User: My target is an acyl carrier protein from an unclassified Pseudoclavibacter: MTQATRSAIQASLIELVQDEFLDGDEELTHETPLLEWGVLKSIELTRLVNFIETEYRVRVPAEAVIAENMRDINAISSLVENLLAVPASK
The starting antibody Fv, numbered sequentially along each chain, is: VH: QVQLQQWGAGLLKPSETLSLTCAVYGGSSRGTHWSWIRQPPGKGLEWIGEIEDDGTTDYNPSLKSRVTISVDTSKNQFSLKLSSVTAADTAVYYCARVIYLGTVKAIVNWGQGTLVTVSS VL: DVVMTQSPLSLPVTPGEPASISCRSSQSLVAFRGKNYLDWYLQKPGQSPQLLIYLASNRFSGVPDRFSGSGSGTDFTLKISRVEAEDVGVYYCMQKLFLPPTFGQGTKVEIK

Computed backbone of the complex, before any changes:
Amino acid sequence: MTQATRSAIQASLIELVQDEFLDGDEELTHETPLLEWGVLKSIELTRLVNFIETEYRVRVPAEAVIAENMRDINAISSLVENLLAVPASK
Amino acid sequence: QVQLQQWGAGLLKPSETLSLTCAVYGGSSRGTHWSWIRQPPGKGLEWIGEIEDDGTTDYNPSLKSRVTISVDTSKNQFSLKLSSVTAADTAVYYCARVIYLGTVKAIVNWGQGTLVTVSS
Amino acid sequence: DVVMTQSPLSLPVTPGEPASISCRSSQSLVAFRGKNYLDWYLQKPGQSPQLLIYLASNRFSGVPDRFSGSGSGTDFTLKISRVEAEDVGVYYCMQKLFLPPTFGQGTKVEIK
């Protein structure tokens, strides 16, 4: 299995947040400050983590759910890429 | 109208480092990502990598140990370095502009290409 | 790497004739919300590639409506309803779901 591209990861995350957290508001970009604007509260973060784990078959460590990683789509995408790239505990 | 112009040395010996630069004219670099793609003579296209506006890079795993893509936002330029070249690296090299079409990125504007030949 | 296989590799056509190009991927390209991460490019003689279709079926701005893309999963098709002389060149499909993005080997369309 090959790793998903960053572009594909970003697109899926934008669609998740736009369509499922914001009721189809189409004005998100990869730079929209999701935490600062209150888009990602505790319920949304739980759903986001579940989506990432299910879609990409990775485990998101609890310590990774921090502001630096969840700030915007760019940060979340980098977290997902890092989790996919780690040849961890095979 | 966005245009890309590329330059760099076109003839290398094995073990040298390929170095190409691409300049962007007629558009903003904000929200724009950049890519390098190559095409060996008579062959298909191969994606080399991409750099985002924040400096984040994504490389073809087959080239990752030898490739560096960088951006100079003050000059509106981005570059490719590919170290330790061999004859297999002979190709036309394209720089390209990557933009968002809706939620997805796509490679849209391509430079004219630079033939790089690696010979003994 | 995901292998993209095009057929035919050479497609001689008569102007006004329809043309159809097949692209098959070694892995499914469908992802979240049913999107198919497959783009089509045309490289005209002596030119750089140009984007025709993105996400399997969306025409890029300025692309004539005689071009259409279809397909899902592993099987994709580019159709030209009436080939014109300016449509000659090499057509490539590209997947962008998996790293690295990969291209098909190309289909050369030429006037016979």
How does it sit?

Expert: All structures and binding outcomes here are computed predictions, not measurements. VL positions 96 to 99 lie along the target's N-terminal loop, hydrogen-bonding through their backbone to Q3 and T5. VL F32 rests on the target's S12, E15, L16 and F51, while VL R33 and K35 pair with its acidic E15, D19 and E20. VH E52 forms a salt bridge with target R6, and VH Y100 reaches Q10 and H30.

User: The first candidate has VH V to A at position 104, VL F to D at 98 and VL L to P at 99. The valine grazes target S7 and A11, the phenylalanine touches T2, and the leucine's backbone bonds to Q3. Is it a better binder?

Expert: No, it is predicted to be far poorer, with no reliable pose. Proline lacks a backbone NH and may disrupt the pairing with Q3, though the other mutations could contribute.

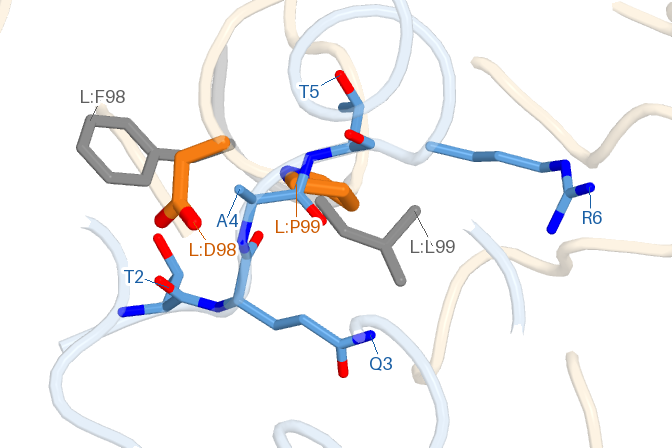
VL L99P and F98D are laid onto the earlier pose near target T2 to R6, with old side chains gray, new ones orange and target residues blue. Dashes in these pictures mark polar contacts in a single prediction; only those that persist from model to model count as bonds in the text.

User: Suppose the start acquires VH E to W at position 52 and VL F to S at 98, residues touching target R6 and T2 respectively. Which way does binding move?

Expert: Sharply downward, most likely. The model cannot place it confidently. Tryptophan cannot form the salt bridge and serine offers little packing surface, so either could be responsible.

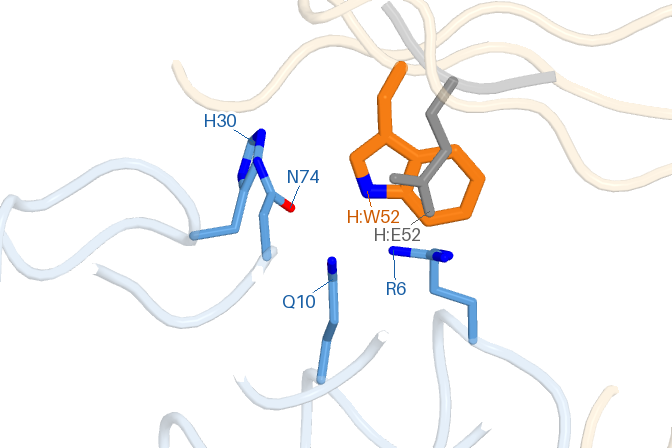
VH E52W is shown with target R6, Q10, H30 and N74.

User: What happens with VL K to H at position 96, F to Y at 98 and L to V at 99, which contact target T5, T2 and Q3?

Expert: Predicted binding improves, making this the best design so far. The backbone bonds persist, Y98 still lies against T2, and V99 also packs against T5. Valine's preference for extended backbones may help, but its share is not isolated.

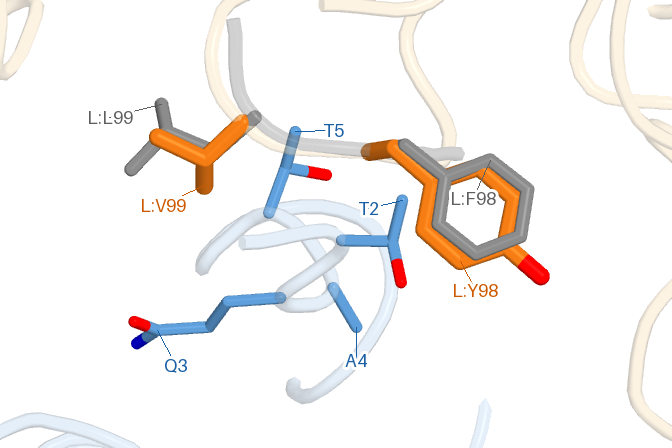
VL L99V and F98Y are shown with target T2 to T5.

User: Do VH S to I at position 29 and A to I at 106 make that design stickier? Neither original residue steadily touches the target.

Expert: No, it is predicted to be much less sticky and has no dependable pose. Contacts don't explain this; the larger side chains might distort the binding loops.

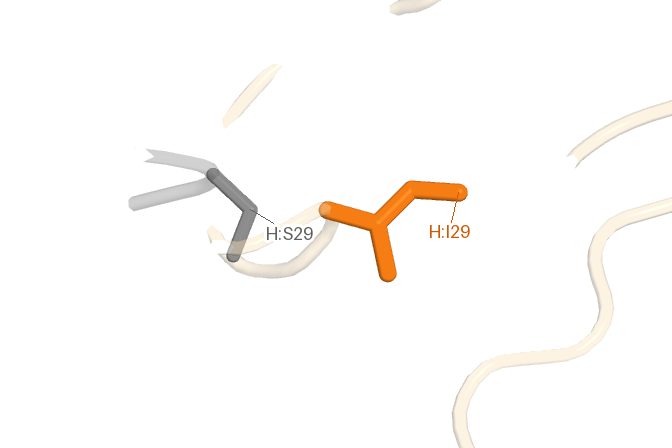
VH S29I is shown with no target residue close enough to draw.

User: VH D58 sits near target E81, VH Y100 hydrogen-bonds to Q10 and H30, and VL R33 pairs with D19 and E20. Do VH D to S at position 58, VH Y to F at 100 and VL R to V at 33 do anything?

Expert: Yes, they weaken predicted binding. F100 still packs against H30 but has no hydroxyl to bond with, and V33 touches E15 without salt bridges. Those losses probably outweigh any relief of repulsion at E81.

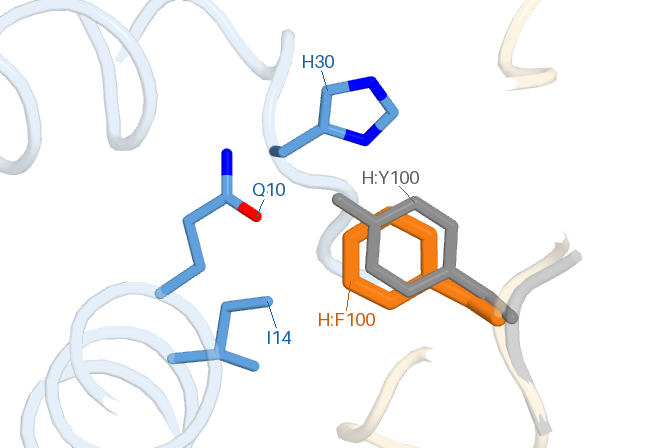
VH Y100F is shown with target Q10, I14 and H30.

User: Following VH R to K at position 30, V to A at 98 and K to H at 105, how does binding compare? Of these, only K105 steadily contacts the target, at S7.

Expert: It is predicted to bind better and becomes the best design so far. H105 only brushes the target and VH Y100 loses its bond to Q10, but VH H33 now bonds to Q10 and VH E52 to H30. The gain may come from neighbors resettling.

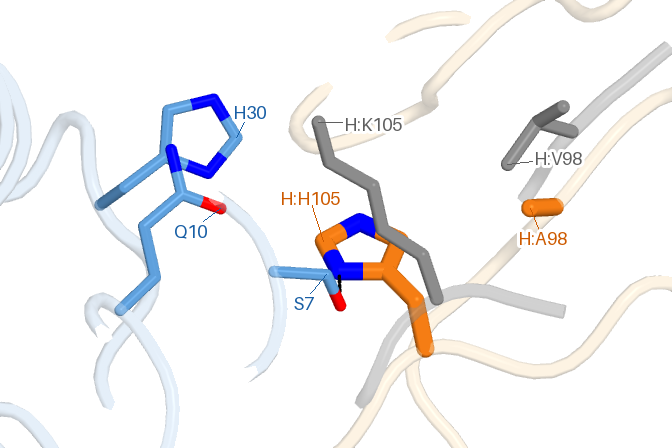
VH K105H and V98A are shown with target S7, Q10 and H30.

User: Is a candidate with VL R to A at position 33, Y to L at 37 and V to P at 99 better? The originals engage target D19 and E20, A8, and Q3 and T5, respectively.

Expert: No, it is computed to be far poorer, without a trustworthy pose. Proline at 99 is again a suspect, alongside the removal of a positive charge and an aromatic ring.

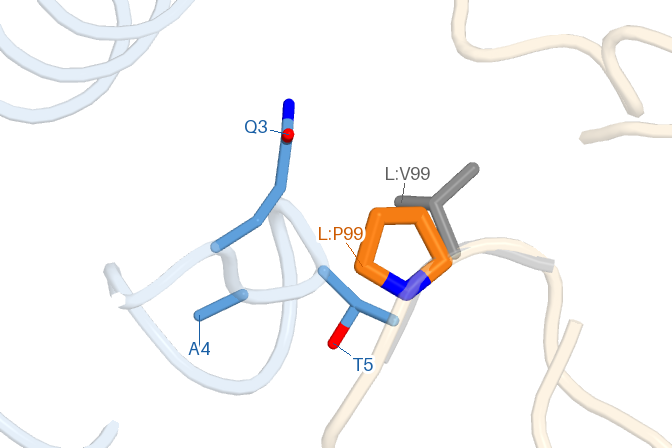
VL V99P is shown with target Q3, A4 and T5.

User: VH D54 bonds to target N74, and VL Y37 rests on A8. Where would VH D to T at position 54 and VL Y to F at 37 move binding?

Expert: Probably nowhere. T54 trades N74 for contact with E31, and F37 covers A8 and A11. Against these small nonpolar residues, the hydroxyl seems dispensable.

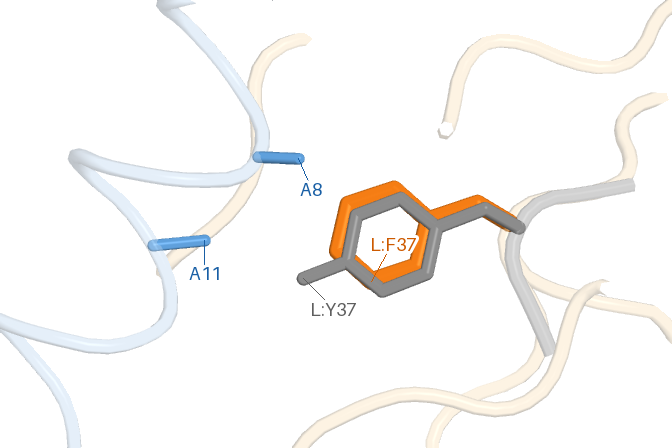
VL Y37F is shown with target A8 and A11.

User: What happens with VH H to N at position 33 and VL R to K at 33? The histidine contacts target S7 and Q10; the arginine pairs with D19 and E20.

Expert: Binding is predicted to improve, so this becomes the best design so far. VL K33 keeps the salt bridges and lies against E15, and VL Y37 gains A11. VH N33 merely skims H30. The fit may be closer, but the contacts don't show which mutation matters.

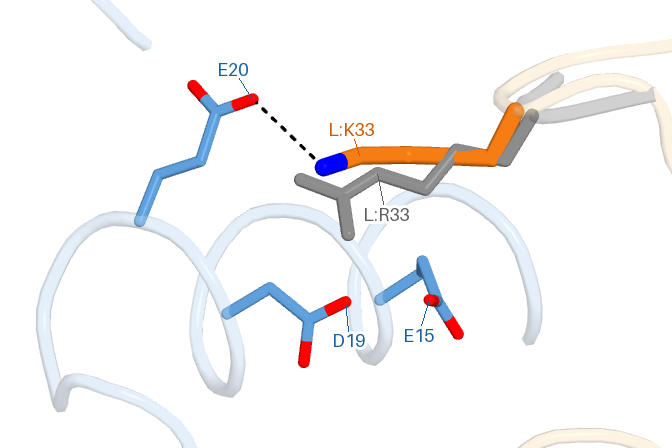
VL R33K is shown with target E15, D19 and E20.

User: Do VH T to V at position 32 and T to V at 56 make it stickier? T32 has no steady contact, and T56 leans on target R6.

Expert: No, it is predicted to be about equally sticky. V56 also leans on R6, suggesting that shape matters more there than the hydroxyl.

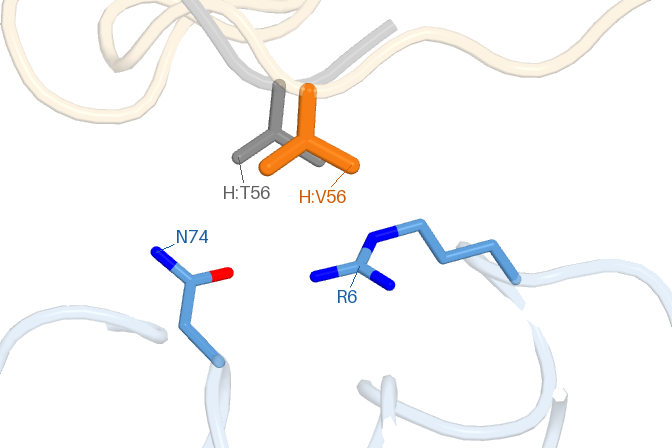
VH T56V is shown with target R6 and N74.

User: Do VH I to P at position 99, VH Y to L at 100 and VL N to Q at 36 do anything? Only Y100 holds the target, packing against I14, T29 and H30 and bonding to H30.

Expert: Yes, they greatly weaken predicted binding. P99 and Q36 make no steady contact, and L100 only grazes Q10, I14 and H30. Leucine probably lacks both the reach and the polar tip this site needs.

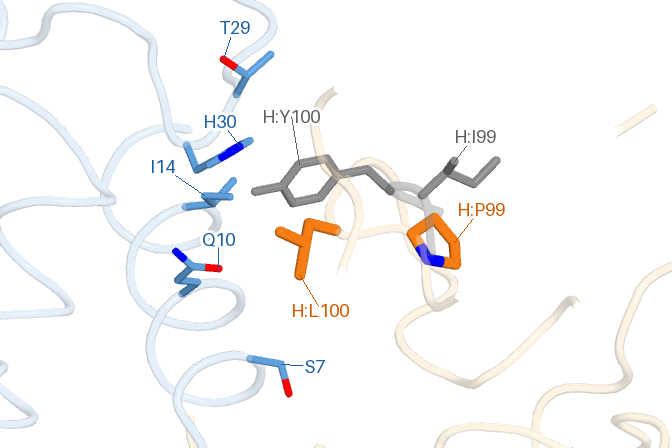
VH Y100L and I99P are shown with target S7, Q10, I14, T29 and H30.

User: How does binding compare following VH T to V at position 56, beside target R6, and I to P at 99, which lacks steady contact?

Expert: It is predicted to be comparable. V56 keeps R6, and VH E52 swaps its bond to N74 for one to H30. This proline appears tolerated, which points the previous drop more firmly toward losing Y100.

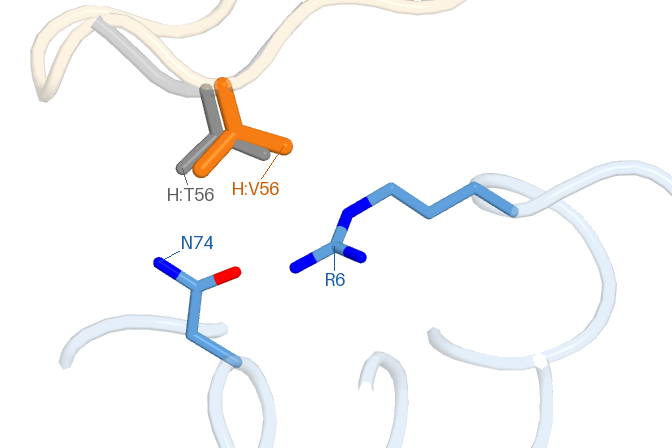
VH T56V is shown with target R6 and N74.

User: Is VH Y to K at position 100, with VL K to R at 33 and V to T at 99, better? The originals hold target I14, T29 and H30; E15, D19 and E20; and Q3 and T5.

Expert: No, the prediction is poorer. R33 keeps the salt bridges and T99 the backbone bond. K100 bonds to the backbone of L28 but abandons the tyrosine's contacts, the likeliest cost.

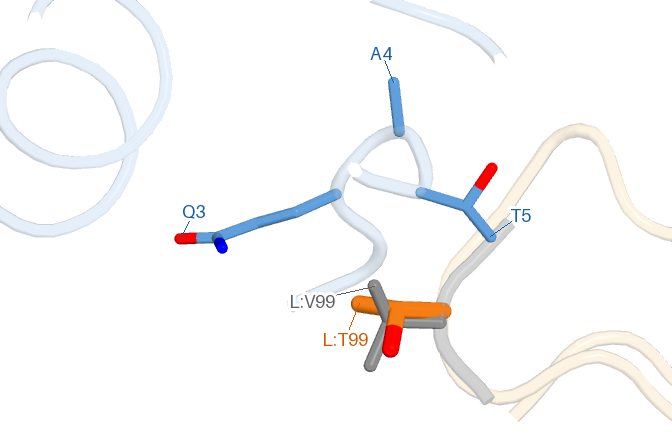
VL V99T is shown with target Q3, A4 and T5.

User: Where would VH E to D at position 52, VL K to R at 33 and VL Y to H at 98 move binding? E52 engages target R6, Q10 and N74, K33 the acidic patch, and Y98 T2.

Expert: It most likely stays flat. The shorter D52 loses R6 and Q10 but keeps N74 and touches H30. R33 adds a salt bridge to E15 and H98 bonds to T2, so gains may offset losses.

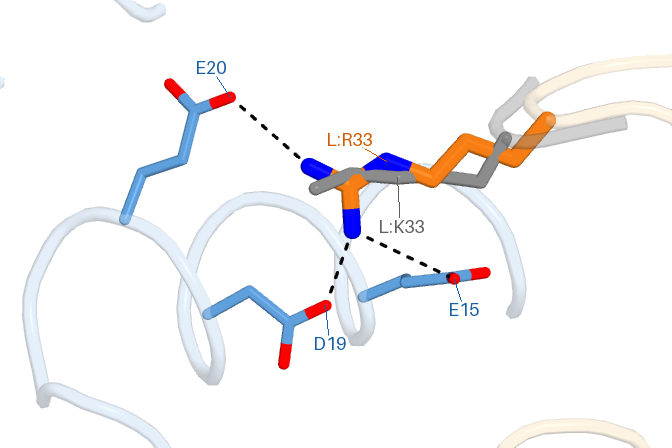
VL K33R is shown with target E15, D19 and E20.

User: What happens with VH G to K at position 31, VH E to T at 52 and VL Q to G at 27? G31 skims target T29 to E31, E52 engages R6, Q10 and N74, and Q27 bonds to T2.

Expert: Predicted binding gets weaker. K31 rests on T29, but T52 hardly reaches R6 and G27 loses T2. The missing polar contacts plausibly account for it.

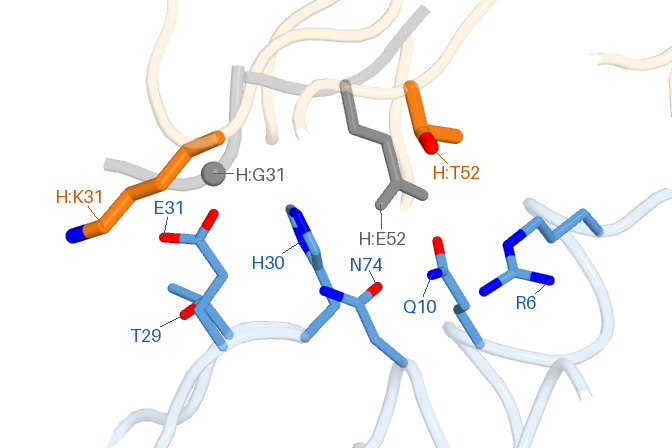
VH E52T and G31K are shown with target R6, Q10, T29, H30, E31 and N74.

User: Do VH D to Q at position 53, near target E31, and VL K to R at 33, paired with D19 and E20, make it stickier?

Expert: No, it is predicted to be about as sticky. Q53 removes a like charge near E31 with no evident benefit, and R33 keeps the salt bridges. Either positive residue seems to serve, hinting that the earlier gain owes more to VH N33.

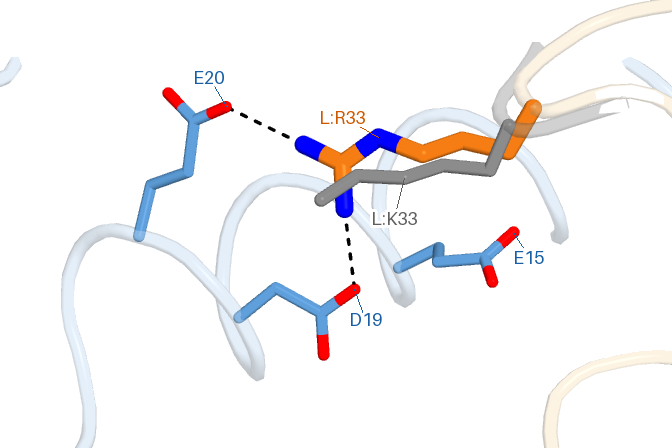
VL K33R is shown with target E15, D19 and E20.

User: Which design comes out best, and what does this target want?

Expert: The best carries VH K30, N33, A98 and H105 with VL K33, H96, Y98 and V99. It is predicted to bind far better than the start, with moderate confidence in the interface: VH: QVQLQQWGAGLLKPSETLSLTCAVYGGSSKGTNWSWIRQPPGKGLEWIGEIEDDGTTDYNPSLKSRVTISVDTSKNQFSLKLSSVTAADTAVYYCARAIYLGTVHAIVNWGQGTLVTVSS VL: DVVMTQSPLSLPVTPGEPASISCRSSQSLVAFKGKNYLDWYLQKPGQSPQLLIYLASNRFSGVPDRFSGSGSGTDFTLKISRVEAEDVGVYYCMQHLYVPPTFGQGTKVEIK

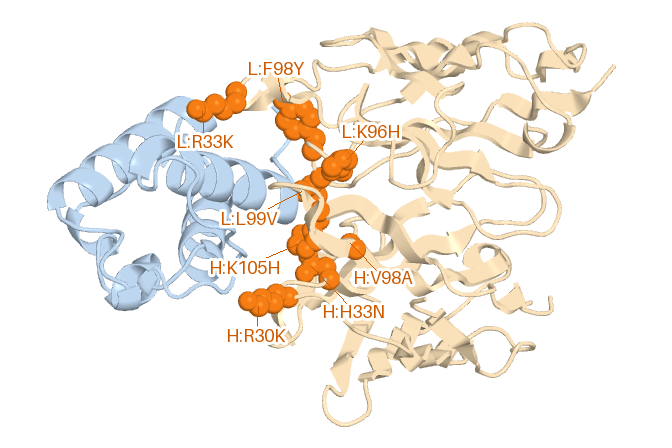
The final complex shows the target in pale blue, the binder in pale orange and the changed side chains as orange spheres.

The predictions favor tyrosine at VH 100, packing against the target's I14, T29 and H30 and hydrogen-bonding to H30. They favor lysine or arginine at VL 33 facing D19 and E20, and an acidic residue at VH 52 near R6 and N74. VL 96 to 99 should keep their backbone pairing with Q3 and T5, with a ring at 98 against T2. VL F32 and K35 engage the target's helix around E15, though neither is varied.

The predictions disfavor proline at VL 99, replacing VH Y100, removing the charge at VL 33 or VH 52, and isoleucines at VH 29 and 106 together. Because these mutations all come in combinations, each individual preference remains an inference.